Client: My target is an IclR-type helix-turn-helix domain protein from Pseudoalteromonas. What is its binding site like?

Consultant: It is mostly helical, with hydrophobic side chains bordered by polar and charged ones. All structures and outcomes here are computed by a model, and no binding has been measured.

Client: The target sequence is: MNSQYTSDQIQRVLRLVELMAGHEIEGIEPNQLASELQTSKADVTRLLANLSQAGWAERLPANEKRWRLHKKLVQLSNTVDHNMKTVLRNLQIERNNYSVLG

The starting minibinder, 92 residues long, is: SSFVVLSEEQKEYAIKNFNILKELEEEKKEEGDELEVEILKALIERLRELMEKNGVSEDDFAEISEEERKSLRKSLKEFVSGIKEIVESNNQ

Computed backbone of the complex, before any changes:
């Protein structure tokens, strides 16, 4: 097993989840995720499909271009890793100071 | 790359999760599950960095009840398992 390649894959999954956190209502488009991860839309689409297969992500029903974290993963984060959920939400607030108001 | 400020309650949870992740890492090393060990290492490192930025030492103490320990272990194992599945699918 290539340890460096495996570590990079794990970090990509964690970063993708981090970026999607806080967009549970409006979802986020693959193009924006690709820009944030500095990778291709094709790469992001494959990662999202893999998350979806694991039950961690889904397309937004009202706008299929957008994706959000599945309720299953959100509930798991609440139960197990309260600090990780809080970290993810606080990152979203720091990135956009108006997220609390709007 | 963002800096997160933790409340005192959040610092306590960080210590608890850190301790349980370390326990799980040792167990998976003994079982020989290389992928789960790498996942646990990644989670431990991300949490360690967050704790350090908030002035929390990995040697700080937080009491974990037996019920709390069972719940955290179960949920953290499920989280690791999910990451493992995603990584394995991505390698196909």
């Amino acid at each position: 097993m290539n340890s460096q390649y495996t570590s990079d894959q794990i970090q990509r999954v964690l970063r993708l989840v981090e970026l999607m956190a806080g967009h549970e209502i409006e979802g986020i488009e693959p193009n924006q995720l690709a820009s944030e991860l500095q990778t291709s839309k094709a790469d992001v689409t494959r990662l999202l499909a893999n998350l979806s297969q694991a039950g961690w992500a889904e397309r937004l029903p009202a706008n299929e271009k957008r994706w959000r974290l599945h309720k299953k993963l959100v509930q798991l984060s609440n139960t197990v890793d309260h600090n990780m959920k809080t970290v993810l939400r606080n990152l979203q607030i720091e990135r956009n100071n108006y997220s609390v108001l709007g | 790359s963002s800096f997160v400020v933790l409340s005192e309650e959040q610092k306590e949870y960080a210590i608890k999760n850190f301790n349980i992740l370390k326990e799980l890492e040792e167990e998976k090393k003994e079982e020989g599950d290389e992928l789960e060990v790498e996942i646990l290492k990644a989670l431990i490192e991300r949490l360690r960095e967050l704790m350090e930025k908030n002035g929390v030492s990995e040697d700080d103490f937080a009491e974990i009840s037996e019920e709390e320990r069972k719940s955290l272990r179960k949920s953290l194992k499920e989280f690791v398992s999910g990451i493992k599945e995603i990584v394995e699918s991505n390698n196909q």

First, binder Val4 goes to Leu and Tyr13 to Lys. They start against target Val87 and His82, respectively. What happens?

Consultant: The predicted effect is neutral, so the starting design stays. Leu4 only grazes target Ile93. Lys13 hydrogen-bonds to target His82 and reaches Asn83, but binder Arg46 loses its salt bridge to target Glu18. Gains and losses may cancel.

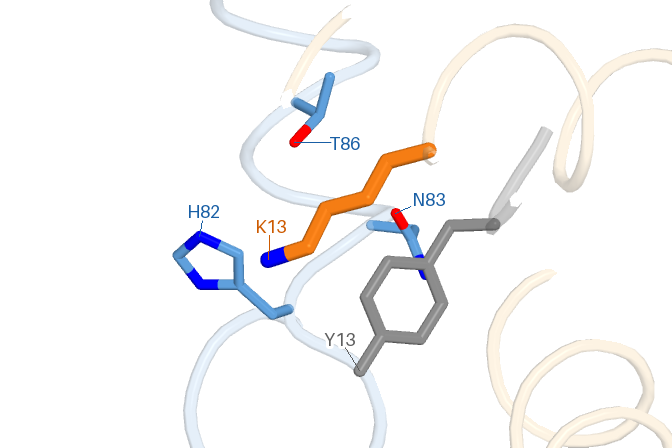
Tyr13 to Lys near target His82 and Asn83, with the old side chain gray, the new one orange and target residues blue. Throughout, dashed lines are the polar contacts of just the one model drawn; the discussion ignores those that don't recur across predictions.

Client: What about Tyr13 to Arg, Leu47 to Ile and Asn90 to Leu? Binder Leu47 has no steady contact, while Asn90 hydrogen-bonds to target Gln9 and Asn50.

Consultant: The predicted effect is positive, making this the best design so far. Arg13 lies against target His82 and Asn83, with a backbone hydrogen bond to the latter, and Ile47 brushes target Val87. Leu90 packs against target Gln9, Leu47 and Asn50 and makes a backbone hydrogen bond to target Arg46. That patch may suit a nonpolar side chain, though no mutation can be credited alone.

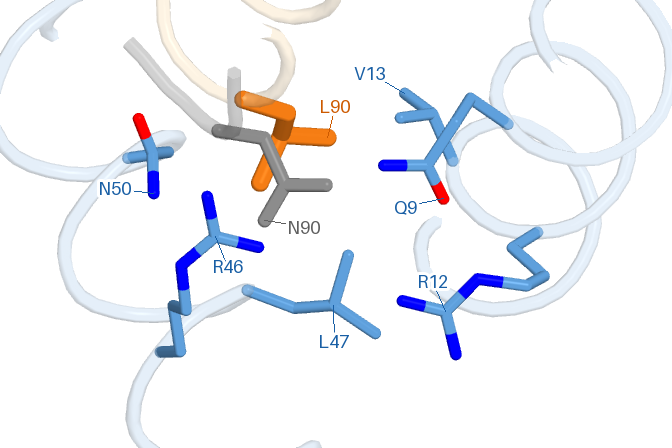
Asn90 to Leu among target Gln9, Arg46, Leu47 and Asn50.

Client: On that design, Ser75 goes to Ala and Ser89 to Gly. Ser75 skims target Leu76, Thr79 and Val80, and Ser89 hydrogen-bonds to target Asn50.

Consultant: This pair has a positive predicted effect and is carried forward in the best design so far. Ala75 settles against target Thr79, Gly89 gives up the hydrogen bond, and binder Leu90 gains packing with target Arg46. Smaller side chains may let the helix sit more snugly.

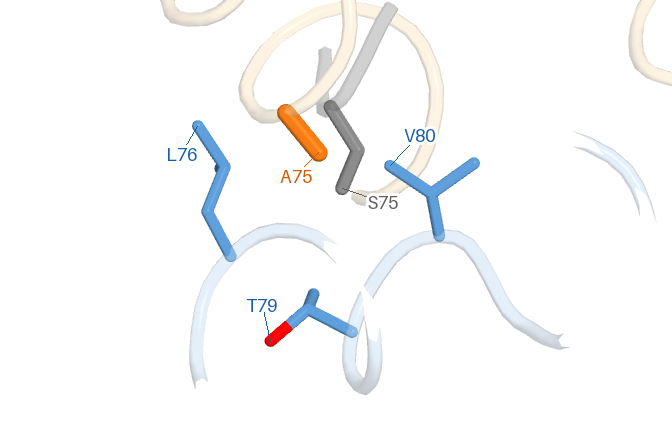
Ser75 to Ala beside target Leu76, Thr79 and Val80.

Client: And Leu35 to Ser, Ala42 to Ser and Phe79 to Tyr? Leu35 grazes target Thr6 and Ile10, and Ala42 grazes Ile10, Gln11 and Leu14. Phe79 rests on target Trp56, Leu73 and Leu76.

Consultant: The predicted effect is strongly negative. Ser35 loses contact, Ser42 hydrogen-bonds to target Gln11, and Tyr79 keeps the same partners. Placing hydroxyls beside hydrophobic surfaces may be costly, but the contacts reveal no clear culprit.

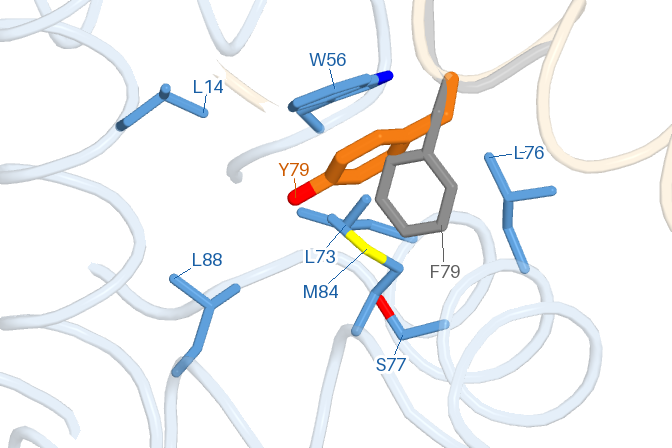
Phe79 to Tyr near target Trp56, Leu73 and Leu76.

Client: Consider Arg13 to Gln, Leu76 to Asn and Ile83 to Tyr. These binder residues contact target Asn83, Val80, and Leu14 with Trp56, respectively.

Consultant: The binder shifts, with a large negative predicted effect. Gln13 lies against target His82, and Asn76 puts a polar amide against Val80. Tyr83 leaves target Leu14 and hydrogen-bonds to the Ile10 backbone, while binder Leu43 also loses Leu14. The ring may be too bulky here.

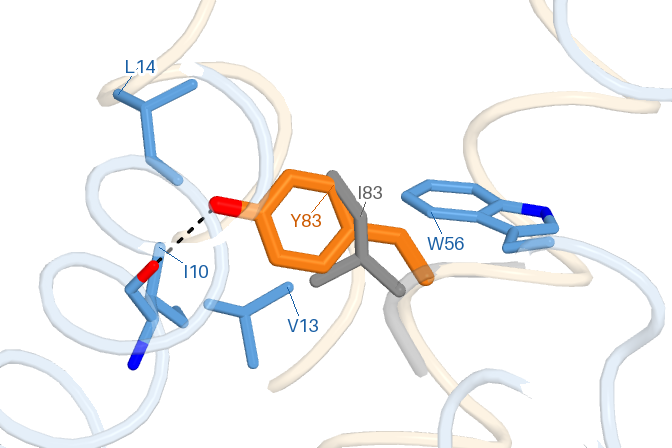
Ile83 to Tyr among target Ile10, Val13, Leu14 and Trp56.

Client: How about Ile39 to Leu, Arg46 to Leu and Leu90 to Glu? Ile39 touches target Ile10, and binder Arg46 engages target Gln11, Leu14 and Glu18. Leu90 covers the patch around target Leu47.

Consultant: Together their predicted effect is strongly negative. Leu39 adds target Thr6, and Glu90 forms a salt bridge with target Arg12. However, Leu46 turns to target Val87 and Leu91, abandoning the Gln11 hydrogen bond and Glu18 salt bridge. The new charge pair apparently cannot offset the lost polar contacts and packing.

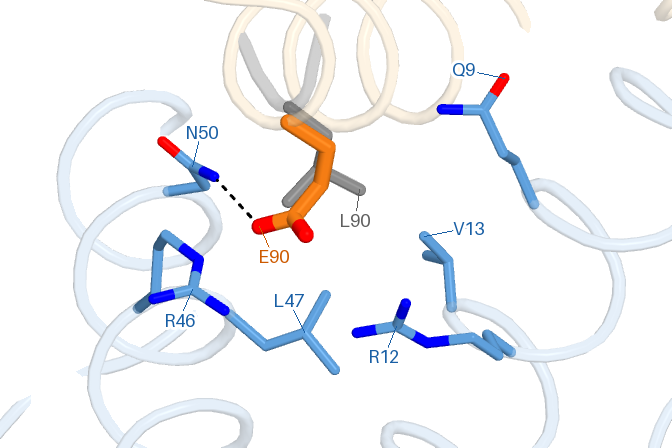
Leu90 to Glu near target Arg12, Leu47 and Asn50.

Client: Suppose Ala14 goes to Asn, Ala75 to Phe and Gly89 back to Ser. Ala14 and Gly89 lightly touch target Asn83 and Asn50, respectively, and Ala75 sits on target Thr79.

Consultant: That gives a large negative predicted effect. Asn14 finds no partner, and Ser89 regains its hydrogen bond. Phe75 reaches target Leu76, Met84 and Leu88, but the binder moves and its own Leu76 leaves target Val80. The larger side chain probably disturbs the fit.

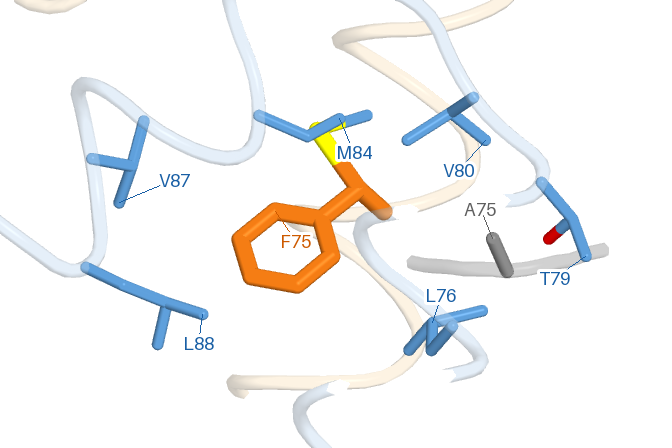
Ala75 to Phe near target Leu76, Thr79, Met84 and Leu88.

Client: What of Arg13 to Glu, Ile47 back to Leu and Glu85 to Asn? Arg13 holds target Asn83, Ile47 has no steady partner, and Glu85 lies against target Ala54.

Consultant: The predicted effect is negative. Glu13 ends up near target Asp81, where like charges probably repel. Neither Leu47 nor Asn85 keeps steady contact with the target.

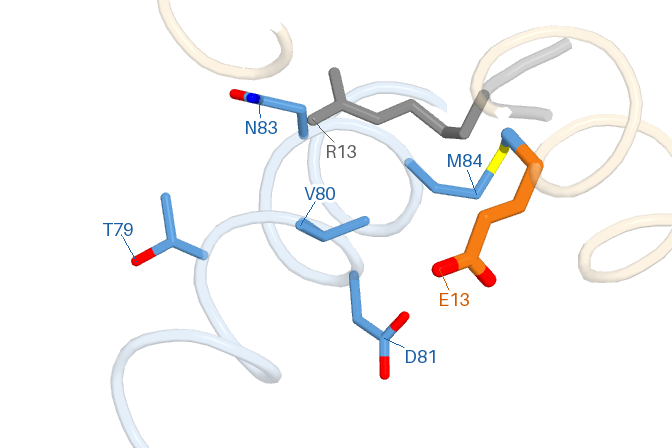
Arg13 to Glu near target Asp81 and Asn83.

Client: Take Leu6 to Phe, Ala42 to Phe and Lys53 to Arg. Only Ala42 touches the target, lightly, around Gln11.

Consultant: These have a negative predicted effect. Phe6 and Arg53 merely brush the target. Phe42 covers target Ile10, Gln11, Leu14 and Leu91, but binder Leu43 and Arg46 lose Leu14, and Arg46 loses its Gln11 hydrogen bond. The ring seems to displace its neighbors.

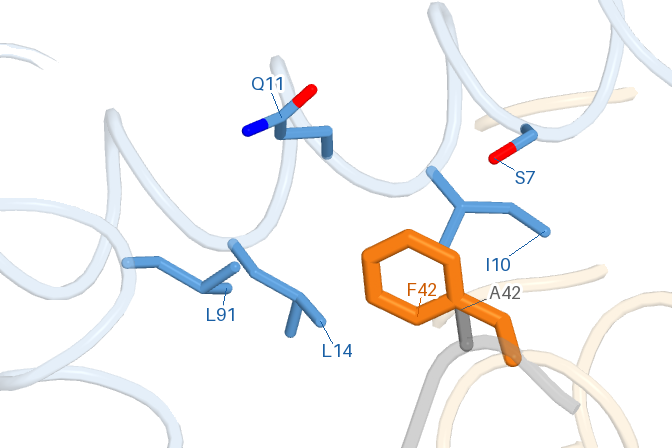
Ala42 to Phe beside target Ile10, Gln11, Leu14 and Leu91.

Client: And Glu49 to Gln, Gly82 to Leu and Gly89 to His? Glu49 has no steady contact, Gly82 skims target Ala54 and Trp56, and Gly89 skims Asn50.

Consultant: Here the predicted effect is strongly negative. Gln49 remains free, Leu82 meets target Trp56 and Leu73, and His89 meets Asn50 and Ala54. The binder shifts, and its Phe79 and Ile83 both lose Trp56. The glycines probably leave room for a close approach.

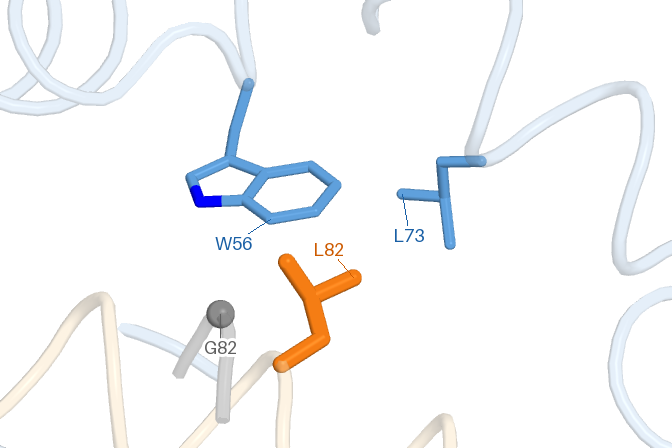
Gly82 to Leu near target Trp56 and Leu73.

Client: What follows from Leu72 to Val and Ile83 to Gln? Leu72 grazes target Val80, while Ile83 packs against target Leu14 and Trp56.

Consultant: The predicted effect is strongly negative, and the model cannot place the binder reliably. Burying a polar amide against those hydrophobic residues is a plausible cause, though there are no trustworthy contacts to confirm it.

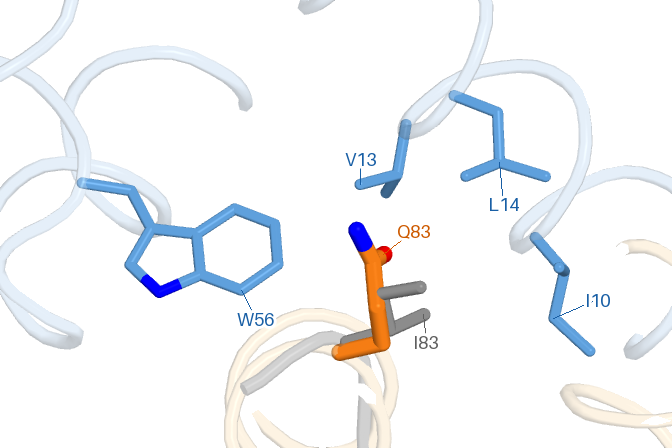
Ile83 to Gln, laid onto the earlier design's pose, near target Leu14 and Trp56.

Client: How do binder Leu76 to Phe and Phe79 to His fare? The first touches target Val80, the second target Trp56, Leu73 and Leu76.

Consultant: Their predicted effect is negative. Phe76 has no steady contact, and the more polar His79 loses target Leu73. Weaker hydrophobic packing is the likely reason.

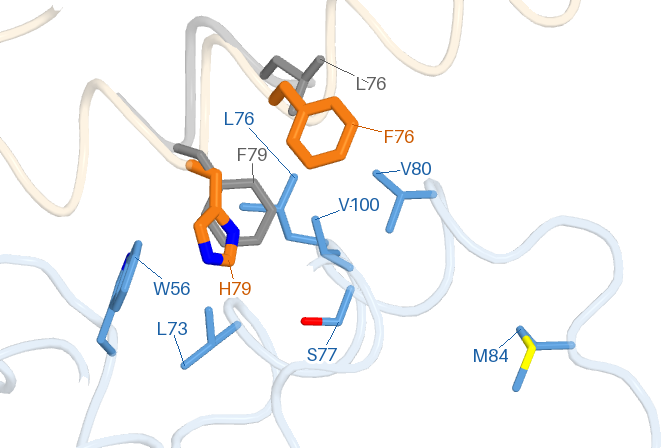
Phe79 to His and Leu76 to Phe near target Trp56, Leu73, Leu76 and Val80.

Client: What about Leu35 to Gln and Glu49 to Tyr? Leu35 brushes target Thr6 and Ile10, and Glu49 has no steady partner.

Consultant: The predicted effect comes out negative. Gln35 grazes only Thr6, and Tyr49 stays off the target. Such small contact changes leave the result largely unexplained.

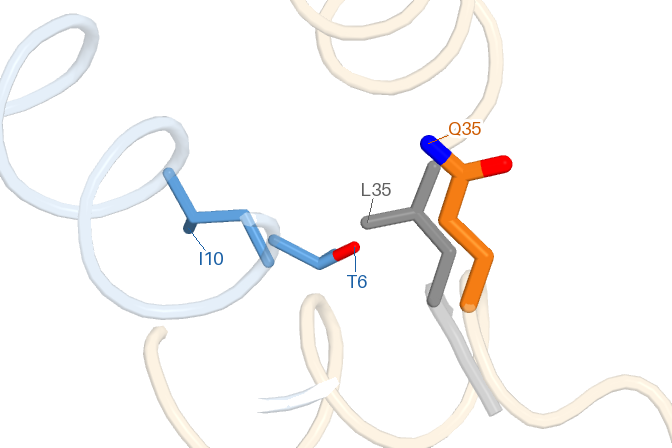
Leu35 to Gln near target Thr6 and Ile10.

Client: Consider Ala42 to Phe with Leu50 to Met and Ile86 to Met. Ala42 skims the target near Gln11, and Leu50 has no steady contact. Ile86 nestles among target Val13, Asn50, Leu51, Ala54 and Trp56.

Consultant: This carries a large negative predicted effect. Phe42 again appears to displace binder Leu43 and Arg46. Met50 reaches target Asn83 and Thr86, but Met86 loses Asn50 and Ala54, suggesting that branched isoleucine fills this pocket better.

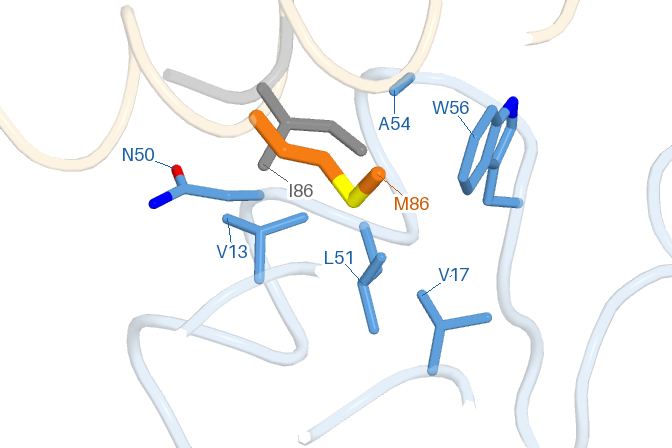
Ile86 to Met among target Val13, Asn50, Leu51, Ala54 and Trp56.

Client: And Glu38 to Ser, Glu78 to Leu and Val87 to Thr? Glu38 grazes target Ser3 and Ile10, Glu78 lies on target Leu76, and Val87 on target Gln9 and Ile10.

Consultant: The predicted effect is negative. Ser38 still brushes Ile10 and Leu78 keeps its partner, but Thr87 touches the target only lightly. Trading a methyl for a hydroxyl may loosen that packing. Binder Leu76 also loses target Val80.

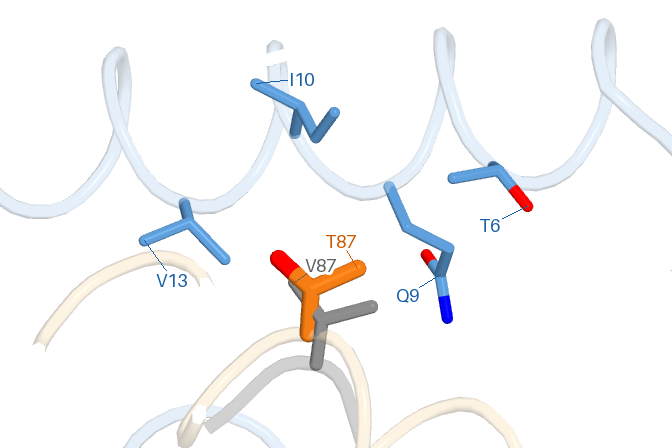
Val87 to Thr near target Thr6, Gln9, Ile10 and Val13.

Client: Suppose Leu50 and Phe79 both go to Ile. Leu50 has no steady contact, and Phe79 rests on target Trp56, Leu73 and Leu76.

Consultant: The predicted effect is neutral, and the best design so far stands. Ile50 grazes target Asn83, while Ile79 keeps only target Leu76. Since the designs with Tyr or His there fare worse, nonpolar character may matter more than a ring, although each includes other mutations.

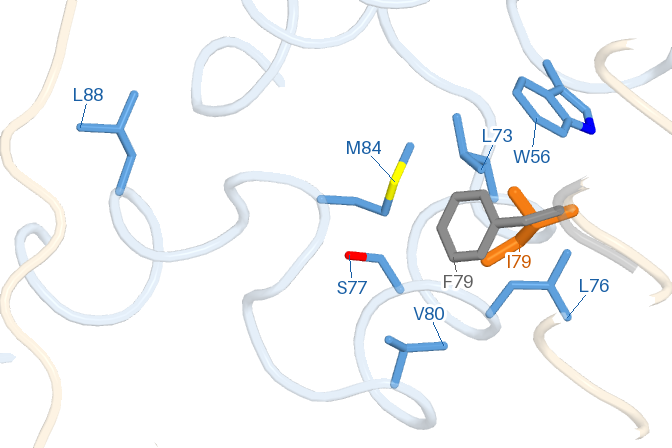
Phe79 to Ile near target Trp56, Leu73 and Leu76.

Client: What if Arg13 and Val87 both go to Leu? Arg13 contacts target Asn83, and Val87 contacts target Gln9 and Ile10.

Consultant: A negative effect is predicted. Leu13 trades Asn83 and its hydrogen bond for target His82. Leu87 keeps its partners but may crowd binder Leu90, which loses Gln9.

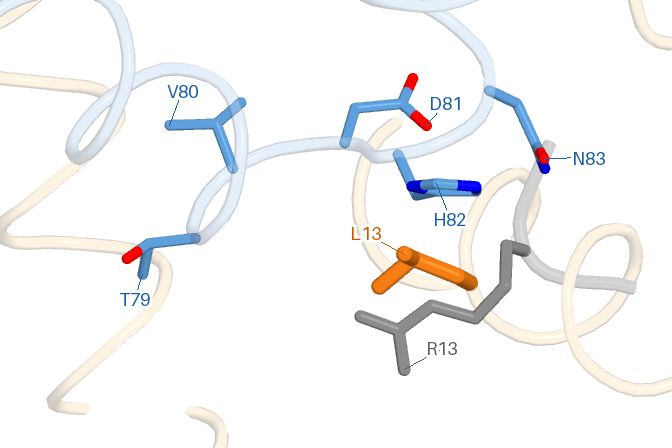
Arg13 to Leu near target His82 and Asn83.

Client: How about Asn17 to Leu, Ala75 to Asp and Glu85 to Asp? They touch target Val80, Thr79 and Ala54, respectively.

Consultant: For this set, the predicted effect is negative. Leu17 moves to target Asn83 and Met84, and the shorter Asp85 loses contact. Asp75 presses a charge against target Leu76, Thr79 and Val80, which is probably unfavorable on such a nonpolar surface.

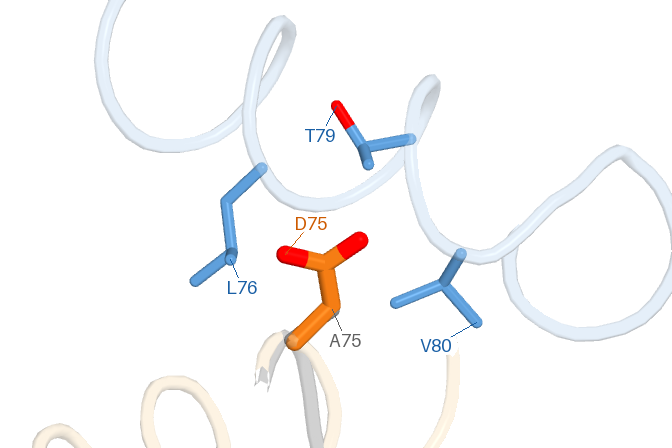
Ala75 to Asp beside target Leu76, Thr79 and Val80.

Client: And Leu50 to Tyr, Ala75 to Glu and Leu90 to Ser? Leu50 lacks a steady partner, Ala75 touches target Thr79, and Leu90 covers target Gln9, Arg46, Leu47 and Asn50.

Consultant: The predicted effect is strongly negative, and the binder shifts. Tyr50 meets target Asn83, and Glu75 hydrogen-bonds to Thr79. Ser90 hydrogen-bonds to Asn50 but gives up leucine's packing, which the new bonds seem unable to replace.

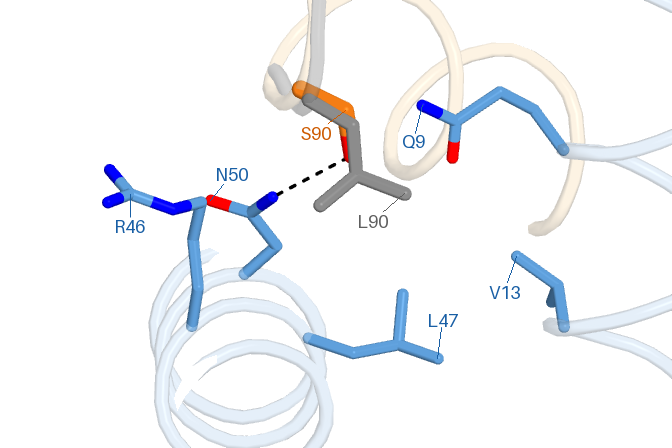
Leu90 to Ser near target Gln9, Arg46, Leu47 and Asn50.

Client: Which design is best overall?

Consultant: The one carrying Tyr13 to Arg, Leu47 to Ile, Ser75 to Ala, Ser89 to Gly and Asn90 to Leu. Its predicted effect relative to the start is strongly positive, and its modelled interface is confident.

Its sequence is: SSFVVLSEEQKERAIKNFNILKELEEEKKEEGDELEVEILKALIERIRELMEKNGVSEDDFAEISEEERKSLRKALKEFVSGIKEIVEGLNQ

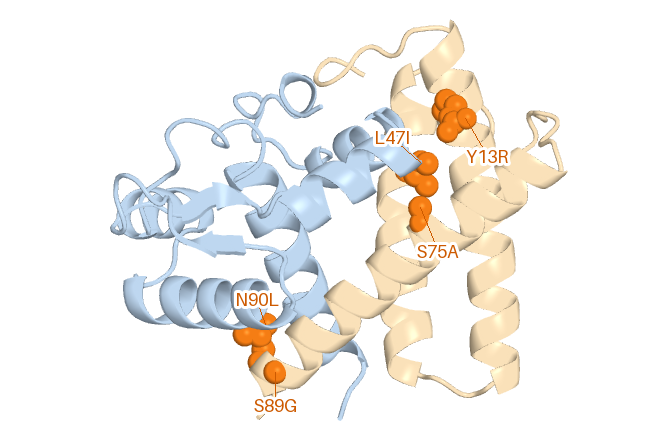
The final complex, with the target pale blue, the binder pale orange and side chains that differ from the start as orange spheres.

Client: So what does this target want from a binder?

Consultant: The predictions favor a hydrophobic face on the binder's third helix. Ile83 and Ile86 pack around target Trp56, Val87 covers target Ile10, and Leu90 covers target Leu47. Binder Leu76 meets target Val80, and position 79 takes Phe or perhaps Ile. From the second helix, Ile39 and Leu43 cover target Ile10 and Leu14.

At the edges, they favor binder Arg46 facing target Gln11 and Glu18, and Arg13 beside target Asn83. Binder positions 42, 75, 82 and 89 appear to need Ala or Gly.

Most mutations come in groups, so individual roles are inferred. Still, the predictions argue against bulk at those tight positions, polar side chains on the hydrophobic face, and a negative charge near target Asp81.